Side-chain changes in a minibinder against a Porphyromonas beta helix protein

The target was the right-handed beta helix domain-containing protein of Porphyromonas sp. oral taxon 278, possibly a single domain of it.

Target sequence: MENLTRTPRVLFARNLVRNNRARGILINTPRPVLIEENTFDHVSGSAILFSTDNNMWYESGQTREVTIRRNLFEDVLTSLYQFTSAVISIHPIIPDLGAQRQPFYGQGAGSIRILENTFRTFDTPLLHAISTDGILWRDNRIEPTRSYPKFHPNQKRFLFEGCRNIDIAPSDTIQ

Starting binder sequence: GHAGVPQTFELQNLDGTTETFTLDLDVEADKTNTFDFEFKLKDGSTARIKITLEYDEDDDELRITSLQEVEDSN

The two are predicted to dock like this:
């Protein structure tokens, strides 16, 4: 019997995601990822999470190229999660972030593209990225709701730690 | 043919802590595969996750076409 383990590129498109107790989608692949035209509605944690927790699948760790486009995020982050606090979280487990020579995710300018999405969310955090190289944020619509009180301790739209080549549309950085 | 396609799920306990489960799914290439998992969390609760995916063997591409937590009264 042949059953060979694969680490494929991933397409997640045109899904409706409602979760009580899980994040919308967790990505743990080194191959290109396209997440497009989805609706994430009342997801309790991050709608999209990139993580390398546990390293049981070591070959699947560092994602270098991502496109997140034309998605609708509606009132996600309805619960506090221990490790993440944004609609989109790029959160590798890094024992000593200050000792890294290169970021864990991405591969230079424009390699992580967040484009043409609509954020209709009640709280402030949109993107939290750790150890990432090459975020391009353009042409997104940020349309805050008042469905629930803001409660996340992180009150920055964009939080970056150990990142480089970060290019956020200037009009979106003003709260 | 069949392929192992790892999928990771991070689920939240009632106190806000998380647990991660990684499963190597045995998918039949070039067909629709549906998996229905029940995870038991440390707080004693369960979460049921249903995932539908297709693995295109020639393109080495995974297409996830449904991902949802199933609310089951059983």
């Amino acid at each position: 019997m042949e059953n060979l383990t694969r680490t494929p590129r991933v397409l997640f498109a045109r899904n409706l995601v409602r979760n009580n107790r899980a994040r919308g989608i967790l990505i743990n692949t080194p191959r290109p990822v396209l997440i497009e035209e989805n609706t994430f509605d009342h997801v309790s944690g991050s709608a999209i999470l990139f993580s390398t927790d546990n390293n049981m699948w070591y070959e699947s760790g560092q994602t270098r190229e991502v496109t997140i486009r034309r998605n609708l995020f509606e009132d996600v982050l309805t619960s506090l999660y221990q490790f993440t606090s944004a609609v989109i979280s790029i959160h590798p487990i890094i024992p000593d972030l200050g000792a890294q020579r290169q970021p864990f995710y991405g591969q230079g300018a424009g390699s992580i593209r967040i484009l043409e999405n609509t954020f209709r969310t009640f709280d402030t955090p949109l993107l939290h990225a750790i150890s990432t190289d090459g975020i391009l944020w353009r042409d997104n619509r940020i349309e805050p709701t008042r469905s629930y009180p803001k409660f996340h301790p992180n009150q920055k739209r964009f939080l970056f730690e150990g990142c480089r080549n970060i290019d956020i549309a200037p009009s979106d950085t003003i709260q | 043919g069949h392929a192992g396609v790892p999928q990771t799920f991070e689920l939240q306990n009632l106190d806000g802590t998380t647990e991660t489960f990684t499963l190597d799914l045995d998918v039949e290439a070039d067909k629709t595969n549906t998996f229905d998992f029940e995870f038991k969390l440390k707080d004693g609760s369960t979460a049921r996750i249903k995932i539908t995916l297709e693995y295109d063997e020639d393109d080495d591409e995974l297409r996830i076409t449904s991902l949802q937590e199933v609310e089951d009264s059983n």

All structures and shifts in binding described here were computed, not measured.

1. Q12E/T22V/T65S was, by prediction, a large loss for binding, and the starting design remained the running best. Binder Gln12 had hydrogen-bonded to target Arg21 and Ser79 and rested against Tyr81, while binder Thr22 and Thr65 had little or no contact. The variant could not be placed reliably on the target. Putting a charge at position 12 is the likeliest cause, although that change was not isolated.

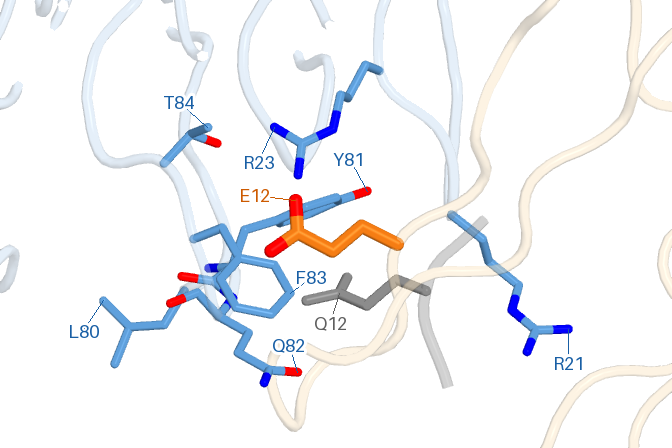
Q12E overlaid on the earlier pose near target Arg21, Ser79 and Tyr81, with the old side chain gray, the new one orange and target residues blue. In every panel, a dashed line is a polar contact in that particular model; the description keeps to bonds found in a majority of the models.

2. The E61Q variant was predicted to bind the target far worse and was dropped. Binder Glu61, on strand 5, had lain against target Arg9 and formed a salt bridge with it. The variant had no dependable bound structure. Glutamine keeps the shape but loses the charge, and presumably offered nothing to make up for the ion pair.

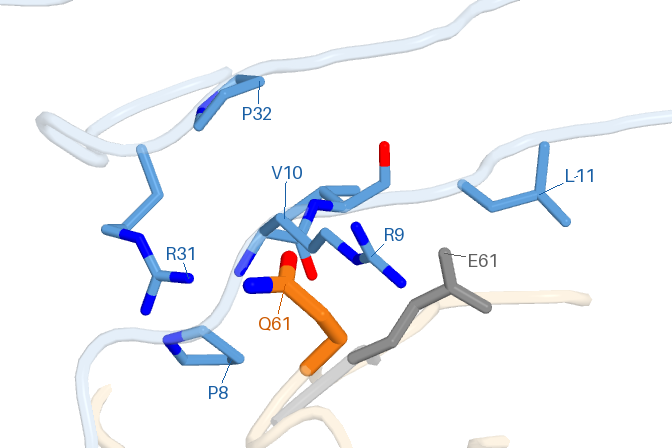
E61Q overlaid on the earlier pose near target Arg9, Val10 and Leu11.

3. With A3F, the modelled hold on the target tightened, and this design became the running best. Binder Ala3, on strand 1, had only grazed target Leu4 and Arg6. Phenylalanine packed against both, probably because its ring could reach the leucine and the aliphatic stem of the arginine. Elsewhere, binder Gln12 gained a hydrogen bond to the backbone of target Tyr81, and binder Glu69 met target Asn20.

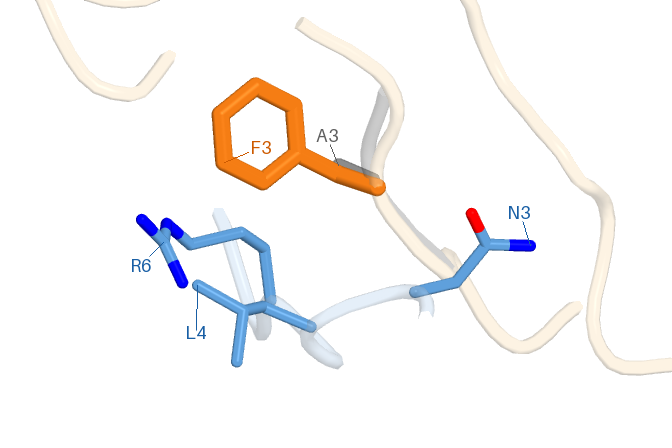
A3F beside target Asn3, Leu4 and Arg6.

4. When D59G/E61R/Q68P was applied, predicted binding weakened sharply, and the changes were discarded. No trustworthy complex emerged. Binder Glu61 had paired with target Arg9, so arginine there would bring like charges together. Binder Asp59 and Gln68 had made little or no contact, but glycine can loosen a loop and proline can disrupt strand 5. Any of these could have contributed.

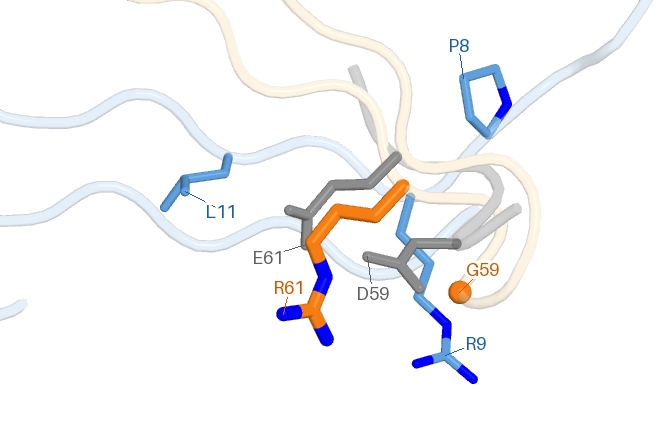
E61R and D59G beside target Pro8, Arg9 and Leu11.

5. E61L seemed to enhance predicted affinity and joined A3F in the running best. Binder Glu61 had contacted target Arg9 and Leu11. Leucine gave up the salt bridge and packed against Arg9 and Val10 instead, while binder Gln12 lost its bond to target Tyr81. Set beside E61Q, this suggests that the charge was dispensable when good nonpolar packing replaced it.

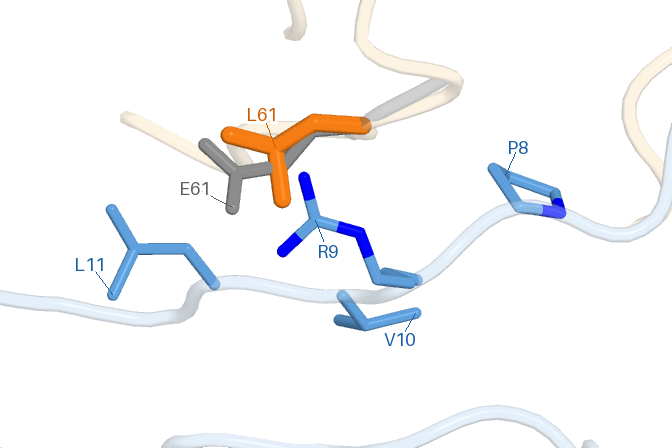
E61L beside target Arg9, Val10 and Leu11.

6. For L62H, the computed verdict was a severely impaired binder, and leucine stayed. Binder Leu62 had sat against target Pro8, with its backbone hydrogen-bonded to Arg9 and Leu11 in the manner of paired β-strands. The histidine variant found no convincing pose. A rigid, polar ring probably suited this nonpolar spot poorly.

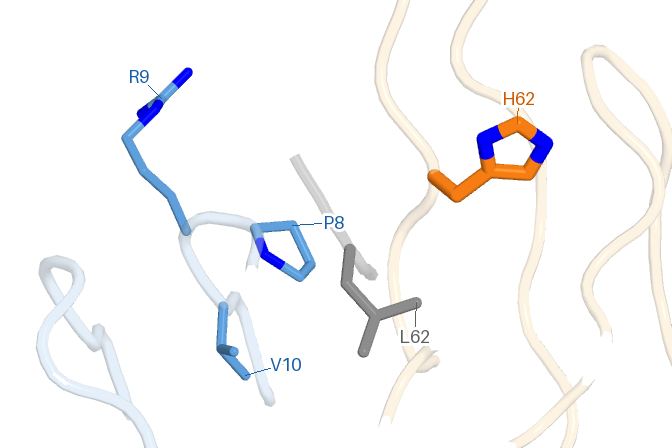
L62H overlaid on the earlier pose near target Pro8, Arg9 and Val10.

7. G4D made no appreciable difference to predicted binding and was not adopted. Binder Gly4 had made backbone hydrogen bonds with target Leu4 and Arg6. Aspartate kept them, hydrogen-bonded to Asn3 and packed against Asn3 and Thr5. The additions brought no clear benefit, perhaps because polar contacts largely replace bonds to water.

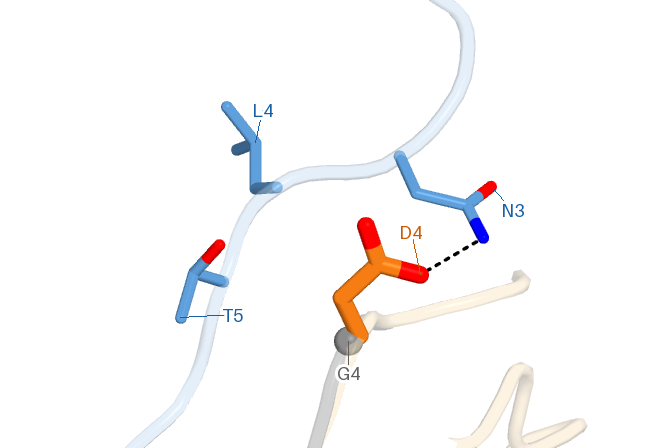
G4D beside target Asn3, Leu4 and Thr5.

8. The L11H variant was expected to bind the target worse and was set aside. Binder Leu11 had only brushed target Ala22. Histidine packed against target Arg21 and hydrogen-bonded to it, but neighbouring binder Gln12 lost its bond to target Ser79. The new polar contact may have cost more than it returned.

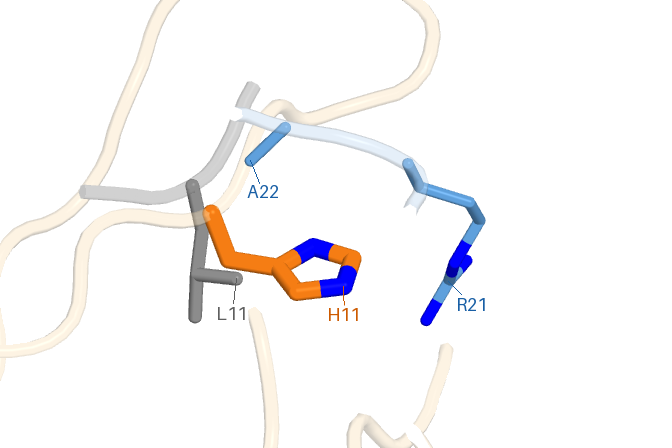
L11H beside target Arg21 and Ala22.

9. With G4N, the predicted hold on the target was essentially unchanged, and the running best kept its glycine. Asparagine preserved the backbone bonds to target Leu4 and Arg6 and added packing on Thr5. Together with G4D, this implied that binder position 4 worked mainly through its main chain.

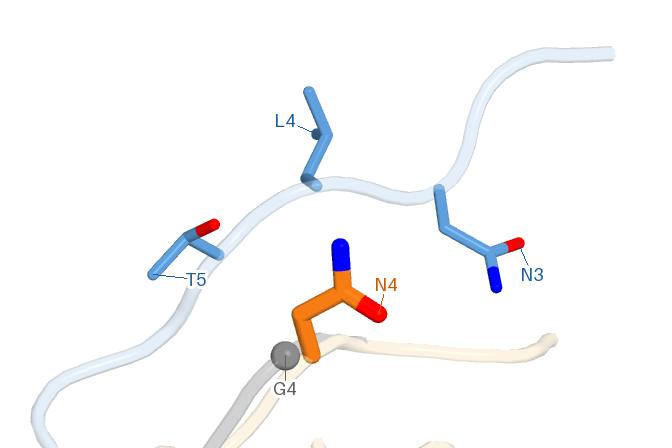
G4N beside target Asn3, Leu4 and Thr5.

10. When Q12K/D59I/T65A was introduced, modelled binding weakened greatly, and none of it was kept. Binder Lys12 lay against target Tyr81 but lacked the glutamine's bond to Ser79. Binder Ile59 retained a backbone bond to target Arg9, and Ala65 formed one to target Asn15. Near target Val10, binder Ile64 gained packing and Leu61 lost it, while binder Val5 left target Pro8. Suspicion again fell on position 12, but the changes could not be separated.

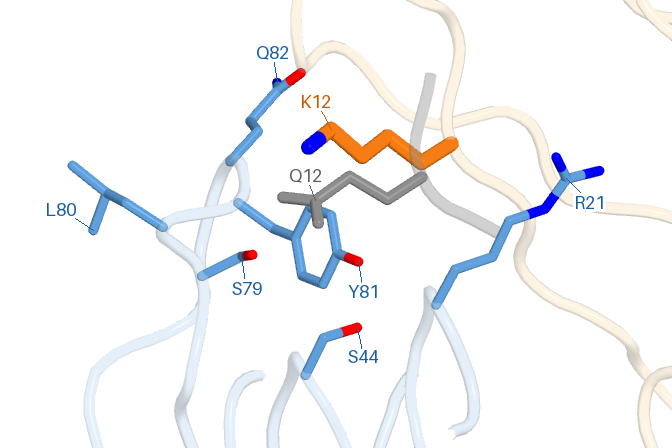
Q12K beside target Arg21, Ser79 and Tyr81.

11. E10Y/L61Y/L62Y appeared to diminish predicted affinity drastically and was abandoned. Binder Glu10 had formed a salt bridge with target Arg23 and touched Leu26, while binder Leu61 and Leu62 had covered the target stretch from Pro8 to Val10. No reliable complex was obtained. The tyrosines removed the charge and may have crowded the strand pairing, though their separate effects were unknown.

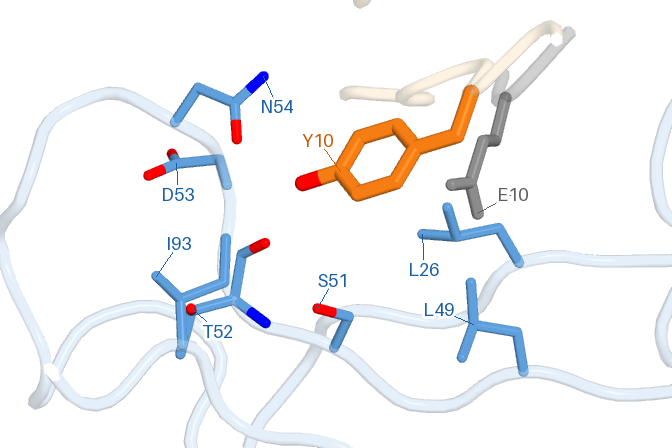
E10Y overlaid on the earlier pose near target Leu26, Leu49, Ser51 and Asp53.

12. For T46D, the predicted verdict was an equivalent binder, so threonine was retained. Binder Thr46, on strand 4, had scarcely reached target Arg21. Aspartate made a backbone hydrogen bond to it but no salt bridge. An acid near an arginine was apparently not enough by itself.

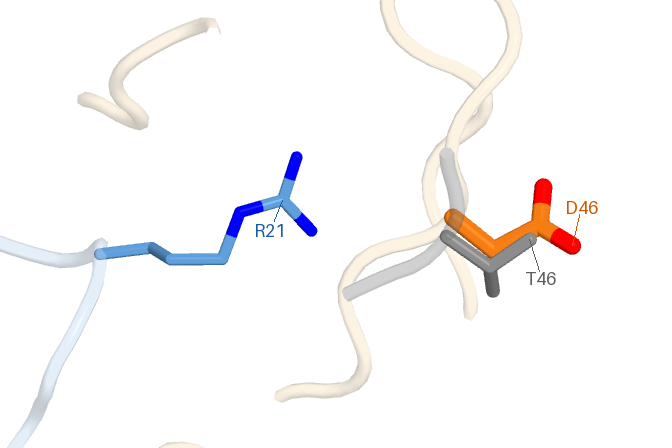
T46D beside target Arg21.

13. E10W amounted to a heavy loss for predicted binding and was rejected. Like binder Glu10, tryptophan packed against target Arg23 and Leu26, and it also reached Leu49, Ser51 and Phe83 and made a backbone bond to Arg23. However, the salt bridge disappeared, as did the bond from binder Gln12 to target Ser79. The broader contact apparently could not replace these polar interactions.

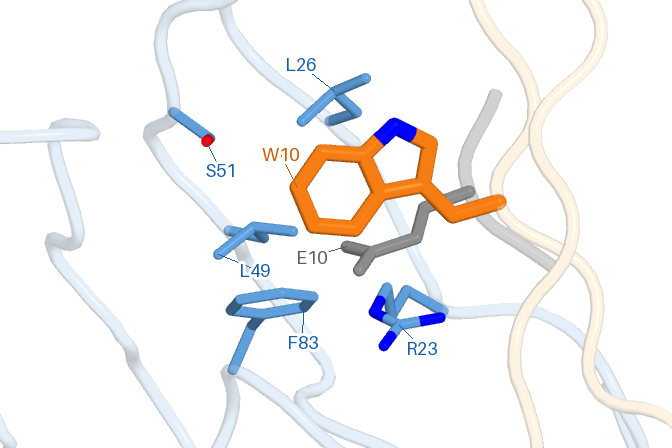
E10W beside target Arg23, Leu26, Leu49, Ser51 and Phe83.

14. The L61V variant was computed to bind the target worse, and leucine remained. Binder Leu61 had packed against target Arg9 and Val10, whereas valine met only Arg9. Valine favors β-strands, but it is a carbon shorter and probably lacked the reach this position needed.

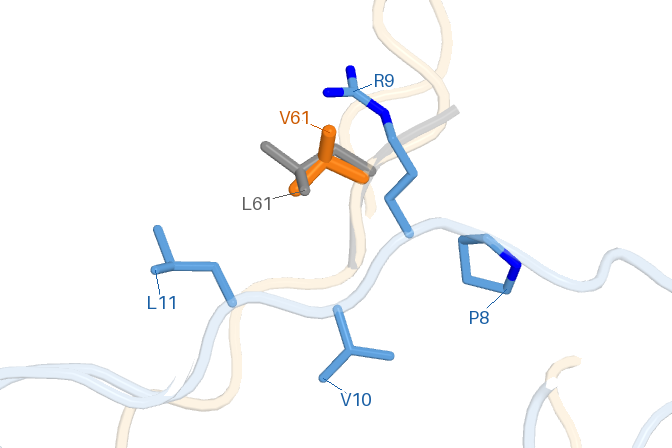
L61V beside target Arg9, Val10 and Leu11.

15. With L62M, the modelled hold stayed about the same, and the change was not carried forward. Methionine kept the leucine's backbone bonds to target Arg9 and Leu11 and its packing on Pro8, and also touched Val10. Binder Thr8 gained a hydrogen bond to target Asn28. Unlike histidine, a flexible nonpolar side chain seemed an adequate substitute.

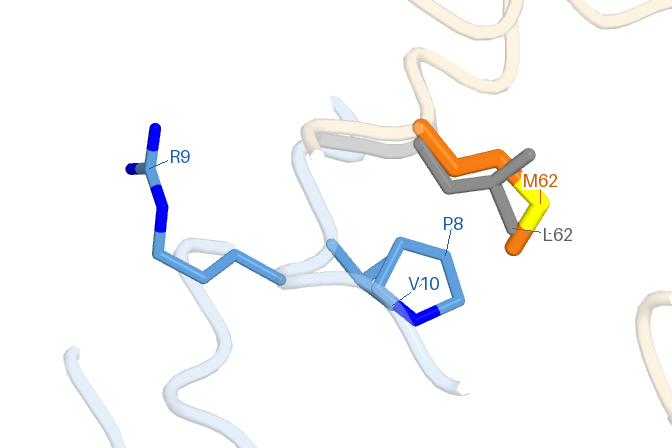
L62M beside target Pro8, Arg9 and Val10.

16. When L11F was applied, predicted binding persisted at about the same level, leaving the running best as it was. Where binder Leu11 had made only glancing contact with target Ala22, phenylalanine packed against Arg21 and Ala22. The bond from binder Thr8 to target Asn28 appeared again. Since this ring was tolerated, histidine's difficulty here was more likely polarity than size.

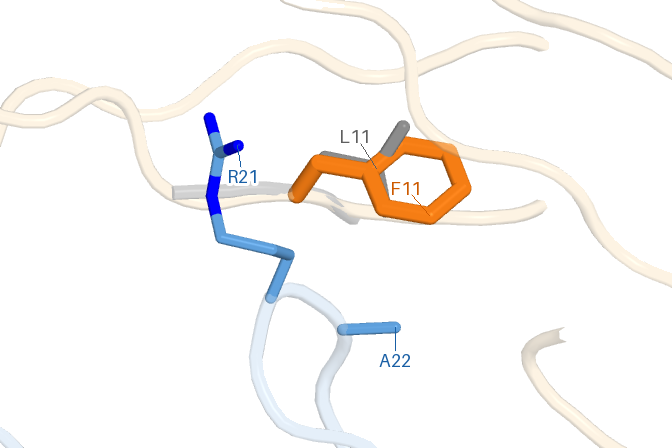
L11F beside target Arg21 and Ala22.

17. G4D/E10D/A47V seemed to raise predicted affinity, and all three changes entered the running best. Binder Asp4 repeated its contacts with target Asn3 and Thr5. Binder Asp10 kept the salt bridge to target Arg23, added backbone pairing with it, and packed on Leu49 in place of Leu26. Binder Val47 packed against target Arg21, which alanine had hardly reached. Binder Leu14 also settled on Arg21, and binder Glu69 bonded to the backbone of target Asn20. Because G4D alone had been neutral, the gain probably involved E10D, A47V or the combination.

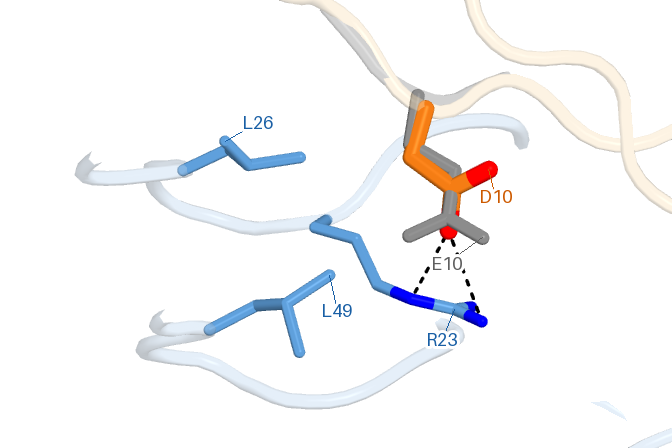
E10D beside target Arg23, Leu26 and Leu49.

18. For I64M, the computed verdict was a much poorer binder, and isoleucine stayed. Methionine kept the same backbone bonds to target Leu11 and Asn15 and the packing on Phe12, so local contacts did not explain the loss. Farther away, binder Asp43 gained a salt bridge to target Arg21, but binder Phe3 left target Leu4, and binder Asp4 lost its bonds to target Asn3 and Arg6. Removing a β-branched residue may have subtly shifted the binder.

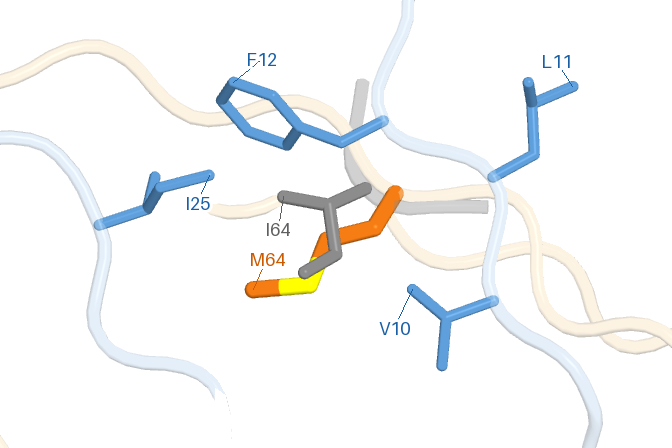
I64M beside target Val10, Leu11, Phe12 and Ile25.

The best design overall was design 17, carrying A3F/G4D/E10D/A47V/E61L. It was predicted to bind far better than the starting design, with a confidently modelled interface.

Final binder sequence: GHFDVPQTFDLQNLDGTTETFTLDLDVEADKTNTFDFEFKLKDGSTVRIKITLEYDEDDDLLRITSLQEVEDSN

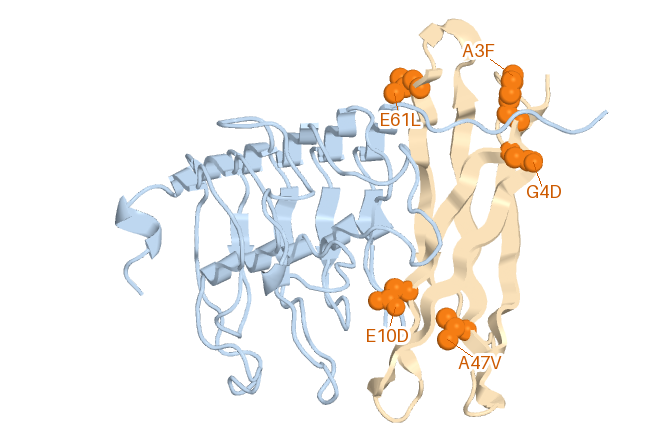
The final complex, with the target pale blue, the binder pale orange and side chains that differ from the start shown as orange spheres.

The predictions favored a binder that paired backbone to backbone with this target: binder residues 60, 62 and 64 along target Arg9 to Leu11, residue 4 with target Leu4 and Arg6, and residues 10 and 12 with target Arg23 and Arg21. On that framework, they favored phenylalanine at binder position 3, leucine at 61, leucine or methionine at 62, and isoleucine at 64 against target Phe12. Position 10 did best with an acid facing target Arg23, and position 12 with glutamine bonded to target Ser79, a bond missing from several weaker designs. Valine at 47 against target Arg21 belonged to the best combination but was never tested alone. Positions 4 and 46 tolerated the small polar residues tried, and 11 accepted leucine or phenylalanine.

The predictions disfavored histidine at binder positions 11 and 62, tryptophan at 10, glutamine or valine at 61, and methionine at 64. Charged residues at 12 and arginine at 61 also looked risky, though only in combined changes. Added contacts alone were a poor guide, and the designs predicted to bind better improved their packing while preserving the backbone pairing and the polar links to target Arg23 and Ser79.